A phenylalanine projects from a loop of the target, an ATP-dependent DNA ligase from Paenibacillus, at the center of a site that also includes a helical face and several charged side chains. The binder is a helical miniprotein of 68 residues. Nothing here has been tested in an assay: all structures and effects on binding are model predictions.

Target sequence: MKIKNFKTIDAIILGYRTEPQFGLVLGLHFKTVRYKPVGIVEFGFRVDDKRAFLEIAKQIQTRIDKKTYWIEPMLCCQIQYLERTDQHQLRTTIFKGFLFDKDPENCYWTY

Starting binder sequence: MSESPEERRRRRRRELIRKLLRFLRRNRGATFEEFRRAFEELVEELGADEEYIDAFRPFFRAIRRRLQ

Predicted complex (target, then binder):
């Protein structure tokens, strides 16, 4: 069995969902669009990661839209992914950890 | 236009989160002890919210795993 080559990117956490399972809505900056949603990560979390995030996230929620809890974009995370789509979405994403020291202003869609 | 007590608590909690994350961004390489001291100073500055201090426990564990 051959190990797949995952790529890594630093993304902004724009929001979260709790149903049907826990997931983070990921954002990146493009040349002309800031904080653009680029996918959802649903795997790779530790139990403590989910708990820690939810306690903070509910204090910085801005609105709820179609089961997405949007938050102030203050926190970043490291994401592994297998591929990018032509619609600028990240596929086969895996959460690798929070980046507490990453500035959300510095999370760009780069190749 | 007066702020309700509930609104004030939420505002203070958001400000604490912003300042803690800013501290970590500005102080890369900070130890957990340095982080904890900064947290205590911010809580004192912003006014204690005993209920919210306990809510930070899982967050502290996540940060501790990332700091030396």
């Amino acid at each position: 069995m051959k190990i797949k080559n995952f790529k890594t990117i630093d993304a902004i956490i724009l929001g979260y969902r709790t149903e049907p399972q826990f997931g983070l809505v990921l954002g990146l900056h493009f040349k002309t669009v800031r904080y653009k949603p680029v996918g959802i990560v649903e795997f790779g979390f530790r139990v403590d990661d989910k708990r820690a995030f939810l306690e903070i996230a509910k204090q910085i929620q801005t609105r709820i839209d179609k089961k997405t809890y949007w938050i102030e974009p203050m926190l970043c995370c490291q994401i592994q992914y297998l591929e990018r789509t032509d619609q600028h979405q990240l596929r086969t994403t895996i959460f690798k950890g929070f980046l507490f020291d990453k500035d959300p202003e510095n999370c760009y869609w780069t190749y | 236009m007066s702020e309700s007590p509930e609104e004030r608590r939420r505002r203070r909690r958001r400000e604490l989160i912003r300042k803690l994350l800013r501290f970590l961004r500005r102080n890369r390489g900070a130890t957990f002890e340095e982080f904890r001291r900064a947290f205590e100073e911010l809580v004192e500055e912003l006014g204690a919210d005993e209920e919210y201090i306990d809510a930070f426990r899982p967050f502290f564990r996540a940060i501790r795993r990332r700091l030396q």

The phenylalanine is Phe100, and in the starting design the binder's Leu21, Leu24, Phe59, Ala62, Ile63 and Arg66 surround it. Binder helix 1 also runs past the target's Gln59, Ile56 and Met74, while helix 3 reaches toward the target's Asp48 and Asp49. Every mutation is in the binder, and each variant is built on and compared with the running best, initially the starting design.

Arg25 to Lys with Phe56 to His is predicted to weaken binding to the target greatly. In the running best, Arg25 in helix 1 lies along the target's Asp101, Lys102 and Asp103, and Phe56 in helix 3 rests on the target's Ile56. The variant has no reliable placement. Histidine may be too polar for its isoleucine partner, but the two mutations cannot be separated.

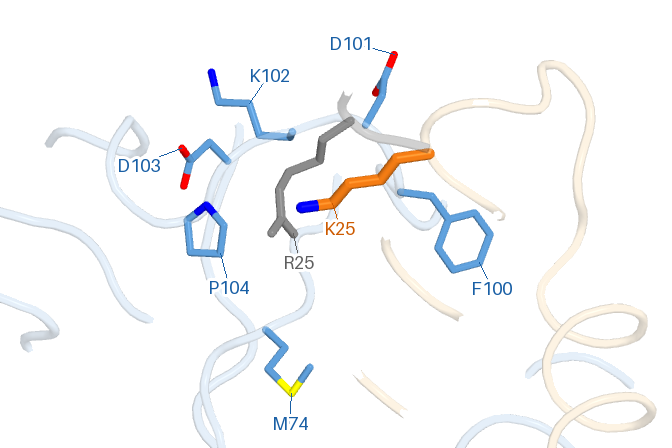
Arg25 to Lys near the target's Asp101, Lys102 and Asp103, with the old side chain gray, the new one orange and target residues blue. The close-ups each come from a single predicted structure, whose polar contacts are dashed; some don't hold up in repeat predictions, and the text doesn't count them.

Here Arg28 to Tyr with Ile63 to Phe sharply lowers predicted binding. Arg28, in a loop, forms a salt bridge with the target's Asp101, and Ile63 in helix 3 touches the target's Phe100. The variant cannot be positioned with confidence. Either the lost charge or crowding by the new ring at 63 could be responsible.

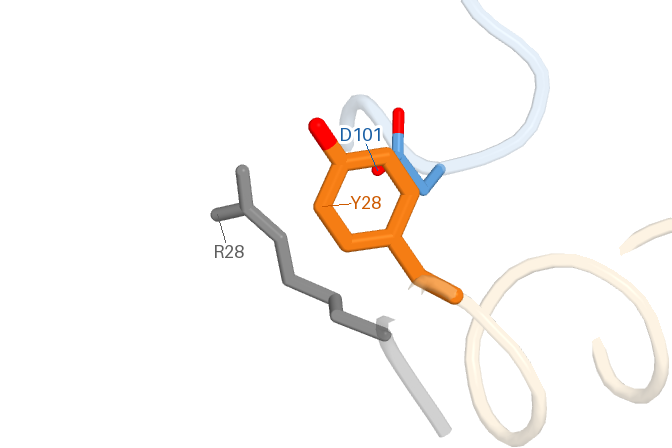
Arg28 to Tyr near the target's Asp101, with the variant laid onto the earlier design's pose.

Introducing Arg25 to Tyr, Phe59 to Ser and Arg65 to Asp is expected to lower binding to the target. The binder adopts a different pose, with Tyr25 on the target's Phe98 and Phe100. In helix 3, Ser59 loses the phenylalanine's contacts with the target's Ile56 and Phe100, and Asp65 gives up the salt bridges to the target's Asp48 and Asp49. Lost hydrophobic surface and an acid facing acids are both plausible causes.

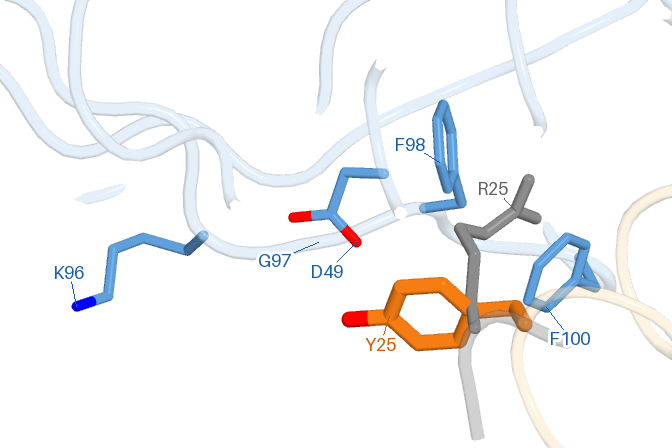
Arg25 to Tyr near the target's Phe98 and Phe100, with the old binder laid onto the new pose.

The thing to know about Arg25 to Thr is that it leaves the predicted interaction about as strong as before. The pose again differs, and Thr25 meets the target's Asp49 and Phe98 instead of the stretch from Asp101 to Asp103. Arginine here may help to select the orientation more than it adds strength. The starting design remains the running best.

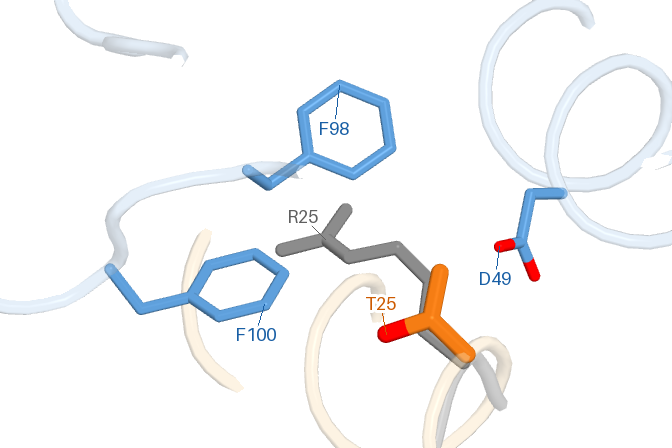
Arg25 to Thr near the target's Asp49, Phe98 and Phe100, with the old binder laid onto the new pose.

Arg18 to Tyr strengthens predicted binding to the target. This helix 1 position gives up its salt bridge with the target's Glu72 but stays against the target's Met74, and the binder's Arg10 gains contact with the target's Gln59. Aromatic rings pair well with methionine, though the benefit could also come from how the helix settles. Tyr18 is carried forward.

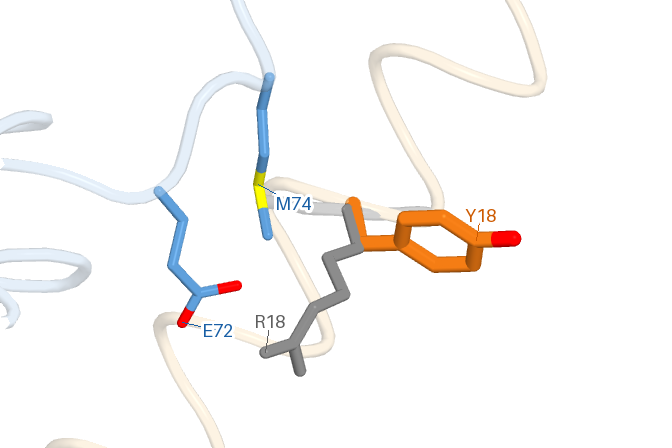
Arg18 to Tyr beside the target's Glu72 and Met74.

Here Arg10 to Asn, Phe59 to Trp and Arg61 to Glu together lower computed binding by a large margin. Arg10 in helix 1 hydrogen-bonds to the target backbone at Lys58 and Gln61, whereas the shorter asparagine only grazes the target's Gln59. Trp59 keeps the old contacts with the target's Ile56 and Phe100 and adds its Ala52 and Leu75. Glu61 in helix 3 removes a like-charge approach to the target's Arg51. These apparent gains may fail to offset the lost hydrogen bonds, or tryptophan may be too bulky.

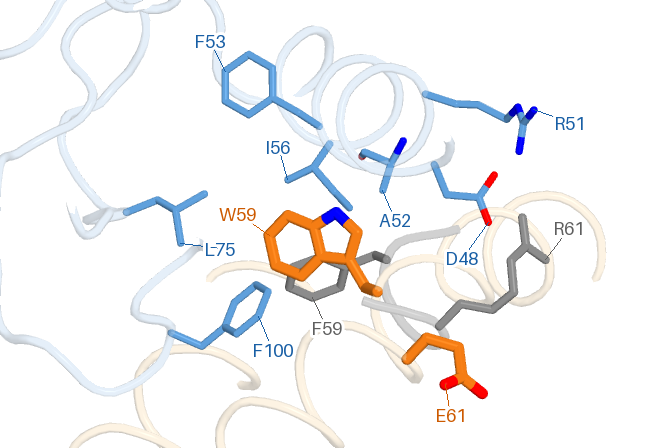
Phe59 to Trp and Arg61 to Glu, with the target's Arg51, Ala52, Ile56, Leu75 and Phe100.

Introducing Arg10 to Met with Phe56 to Trp is predicted to lower binding to the target. Met10 still lies against the target's Gln59, but its side chain cannot donate hydrogen bonds to the backbone. Trp56 touches the target's Ile56, as the phenylalanine does, and finds no new partner. The missing hydrogen bonds are a reasonable suspect, although the larger ring may contribute.

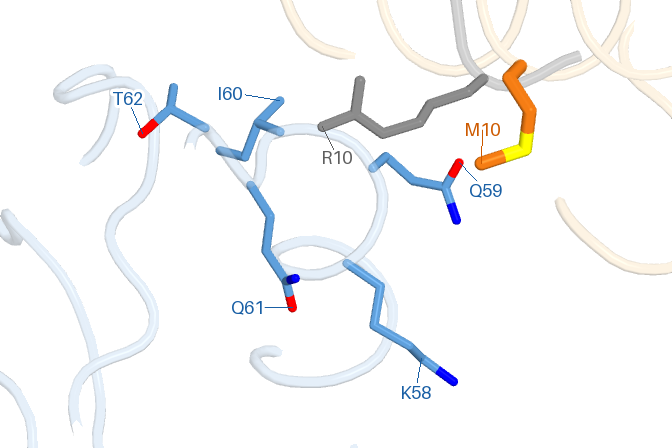
Arg10 to Met beside the target's Lys58, Gln59 and Gln61.

The thing to know about Arg10 to Leu with Arg13 to Asp is that the pair severely weakens the modelled interaction. Both helix 1 arginines contact the target's Gln59 in the running best, and without them no dependable pose emerges. Leucine cannot replace the hydrogen bonds of Arg10, and aspartate is much shorter than Arg13 and opposite in charge. Either change could matter.

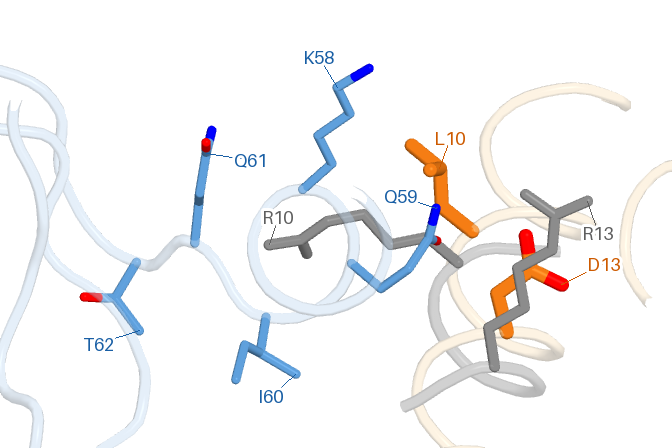
Arg10 to Leu and Arg13 to Asp near the target's Lys58, Gln59 and Gln61.

Arg14 to Met is expected to weaken binding to the target greatly. In the running best, this helix 1 arginine lies against the target's Ile60 and Met74 and forms a salt bridge with its Glu72. The variant has no well-defined placement. Methionine keeps a long, flexible chain but has no charge, which suggests that the charged tip is what anchors this position.

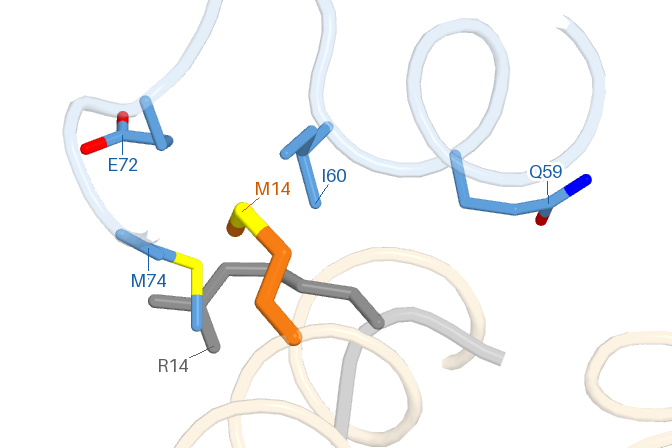
Arg14 to Met among the target's Ile60, Glu72 and Met74.

Here Ala62 to Val keeps predicted binding roughly steady. The alanine in helix 3 touches only the target's Phe100, while valine also reaches its Asp48, Ala52 and Phe98. There is evidently room for a branched side chain, but the added contacts bring no clear benefit, and the mutation is not kept.

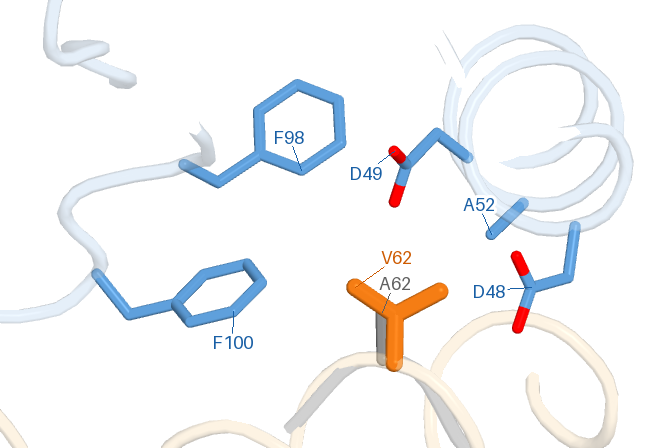
Ala62 to Val among the target's Asp48, Ala52, Phe98 and Phe100.

Introducing Arg66 to Leu is predicted to lower binding to the target substantially. Arg66 in helix 3 lies on the target's Phe100. Leucine contacts that ring as well as the target's Ala52 and Phe98, but the pose shifts, and the binder's Arg10 loses its hold on the target's Lys58 and Gln59 while its Ile17 leaves the target's Ile56. A snug local fit seems to come at the expense of helix 1.

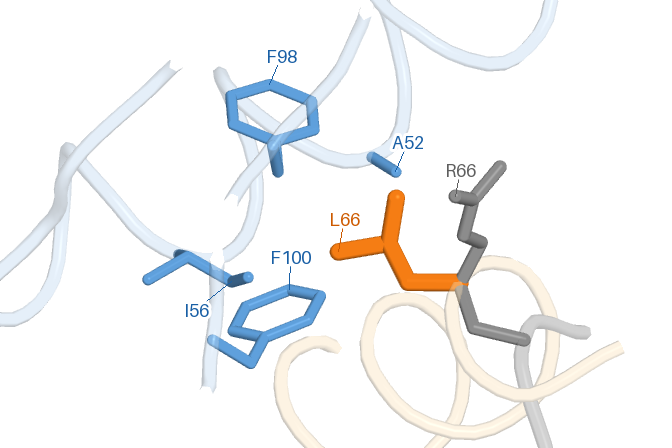
Arg66 to Leu near the target's Ala52, Phe98 and Phe100, with the old binder laid onto the new pose.

The thing to know about Arg66 to Phe is that it strengthens the predicted interaction with the target. The ring extends the contact from the target's Phe100 to its Leu99 and Asp101, and the binder's Ala55 now touches the target's Glu55. Given the leucine result, hydrophobicity alone is not enough. A long or flat side chain probably covers this loop without displacing the binder. Phe66 joins the running best.

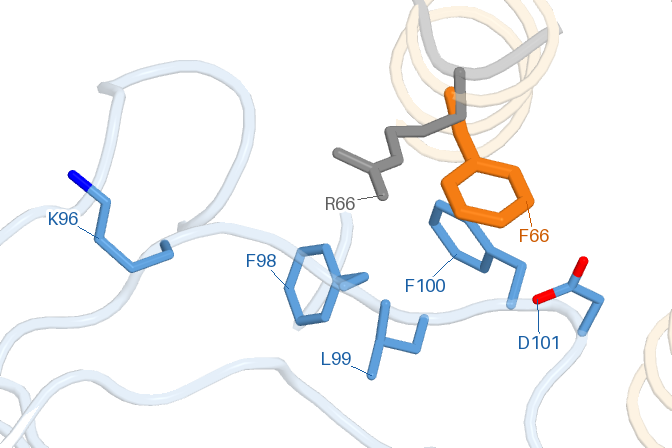
Arg66 to Phe beside the target's Leu99, Phe100 and Asp101.

Ala55 to Gly weakens computed binding to the target. This helix 3 position loses contact with the target's Glu55, and the pose shifts. The binder's Arg13 and Arg14 find new hydrogen bonds, but its Arg10 comes away from the target's Lys58 and Gln59. Glycine removes a packing surface and tends to destabilize helices, either of which might explain the loss.

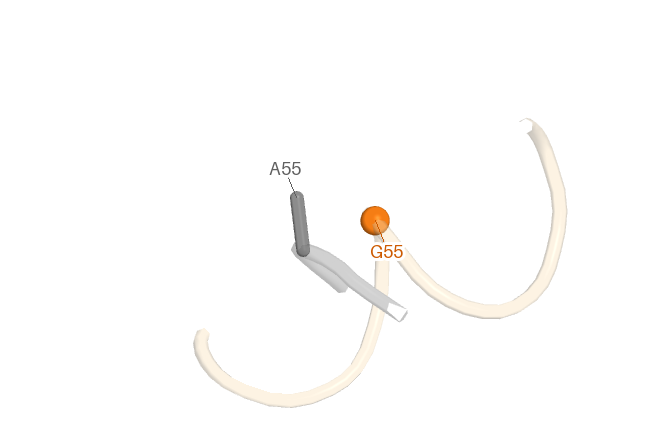
Ala55 to Gly, with the old binder laid onto the new pose and no target residue close enough to be drawn.

Here Arg28 to Lys, Ala55 to Val and Ala62 to Val together raise predicted binding. Lys28 keeps the salt bridge with the target's Asp101 and adds a hydrogen bond to its backbone. Val55 only brushes the target's Glu55 and Gln59, and Val62 again fills the space by the target's Phe98 and Phe100. Val62 alone made little difference in an earlier background, and no single mutation can be credited. All three are carried forward.

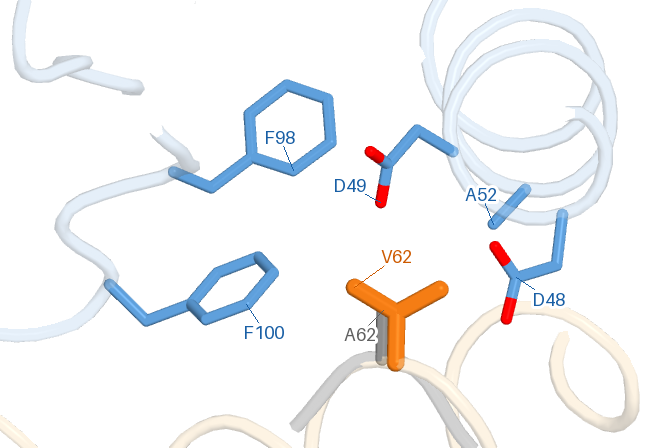
Ala62 to Val beside the target's Asp48, Ala52, Phe98 and Phe100.

Introducing Arg61 to Glu is expected to leave binding to the target largely intact. Neither side chain makes a lasting contact with the target in this background, so the charge seems to matter little. This also makes Glu61 a less likely cause of the earlier loss alongside Asn10 and Trp59. Arg61 stays.

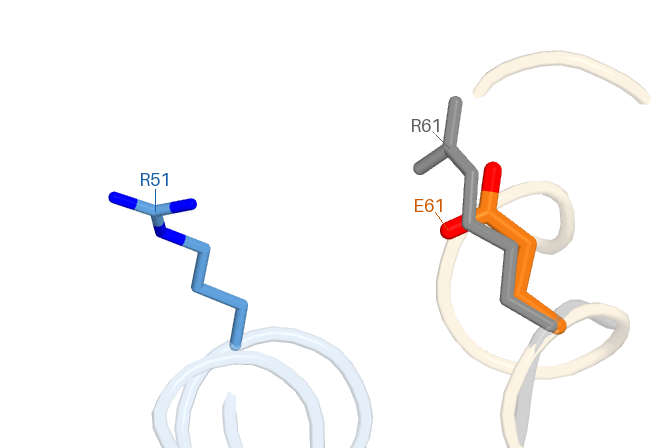
Arg61 to Glu near the target's Arg51.

The thing to know about Tyr52 to Asp with Ile63 to Val is that the pair strengthens the modelled interaction. Position 52 in helix 3 has no persistent target contact before or after. Val63 stays on the target's Phe100, and the binder's Val55 settles against the target's Glu55. These small changes do not clearly explain the gain or show which mutation produces it. Both enter the running best.

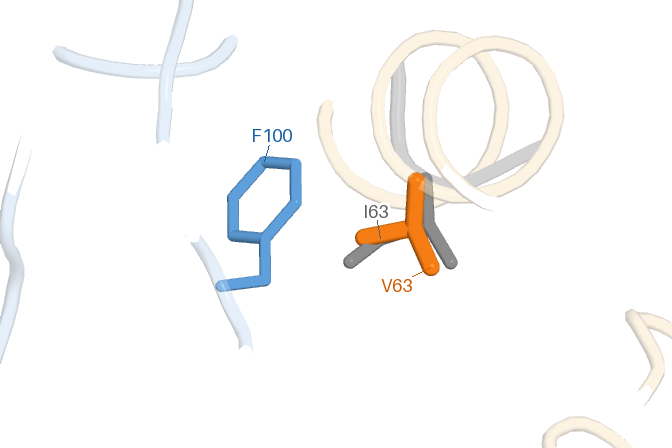
Ile63 to Val beside the target's Phe100.

Tyr18 to Glu with Val55 to Gln leaves predicted binding to the target essentially unchanged. Glu18 still lies against the target's Met74, and Gln55 trades packing on the target's Glu55 and Gln59 for hydrogen bonds to the side chain and backbone of that glutamate. A ring at 18 thus appears dispensable in this combination, though a loss at one position could mask a gain at the other. Neither mutation is kept.

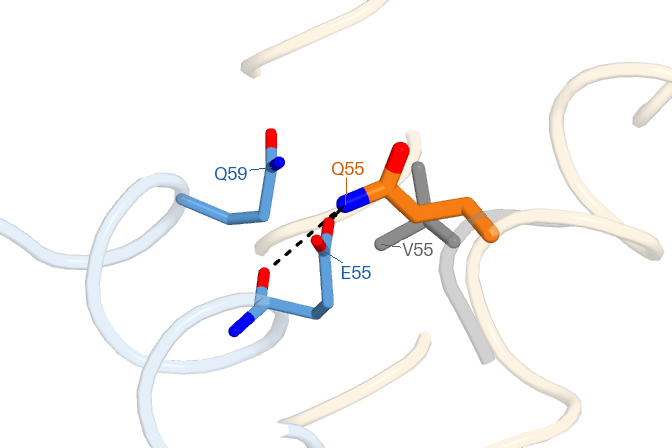
Val55 to Gln beside the target's Glu55 and Gln59.

Here Arg65 to Trp keeps computed binding about steady. Tryptophan retains contact with the target's Arg46 and removes the like-charge pairing there, but forfeits the salt bridges with the target's Asp48 and Asp49. The binder's Arg61 picks up a salt bridge with Asp48, so the effects may cancel. The running best keeps Arg65.

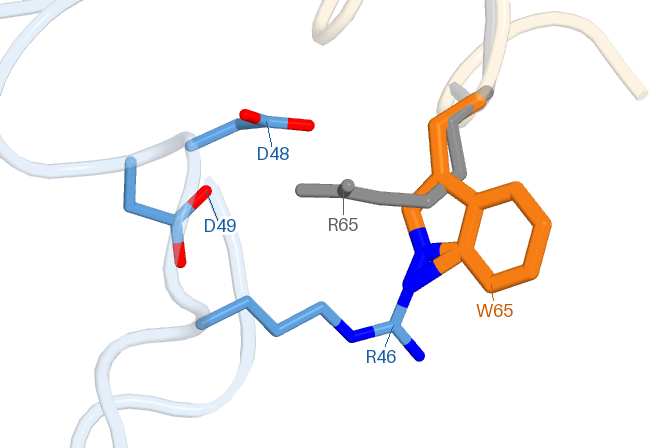
Arg65 to Trp near the target's Arg46, Asp48 and Asp49.

The best design overall carries Arg18 to Tyr, Arg28 to Lys, Tyr52 to Asp, Ala55 to Val, Ala62 to Val, Ile63 to Val and Arg66 to Phe. It is predicted to bind far better than the starting design, with a confidently modelled interface.

Final binder sequence: MSESPEERRRRRRRELIYKLLRFLRRNKGATFEEFRRAFEELVEELGADEEDIDVFRPFFRVVRRFLQ

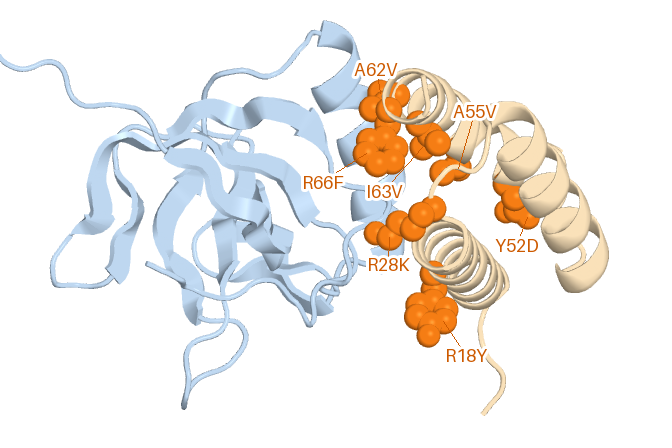
The final complex, with the target pale blue, the binder pale orange and side chains that differ from the start shown as orange spheres.

For this target, the predictions favor a hydrophobic enclosure around Phe100, supplied by the binder's Leu21, Leu24, Phe59, Val62, Val63 and Phe66, with Ile17, Phe56 and Phe59 covering the target's Ile56. Shape matters at binder position 66, where phenylalanine improves on arginine and leucine does much worse.

They also favor polar anchors on either side of that core. The clearest is the binder's Arg14, paired with the target's Glu72. Arg10, which bonds to the target backbone around Gln59, and a positive residue at 28 facing the target's Asp101 also appear valuable, although both were changed only in combination. Binder position 18 does well with tyrosine against the target's Met74, and position 55 accepts alanine, valine or glutamine. Positions 61 and 65 tolerate the single substitutions tried, while replacing Arg25 can alter the pose.

The changes to avoid, according to the predictions, are removing the charge at binder position 14, placing leucine at 66 or glycine at 55, and probably giving up the hydrogen bonds at 10. Added local contacts are a poor guide when they come with a shift that loosens helix 1.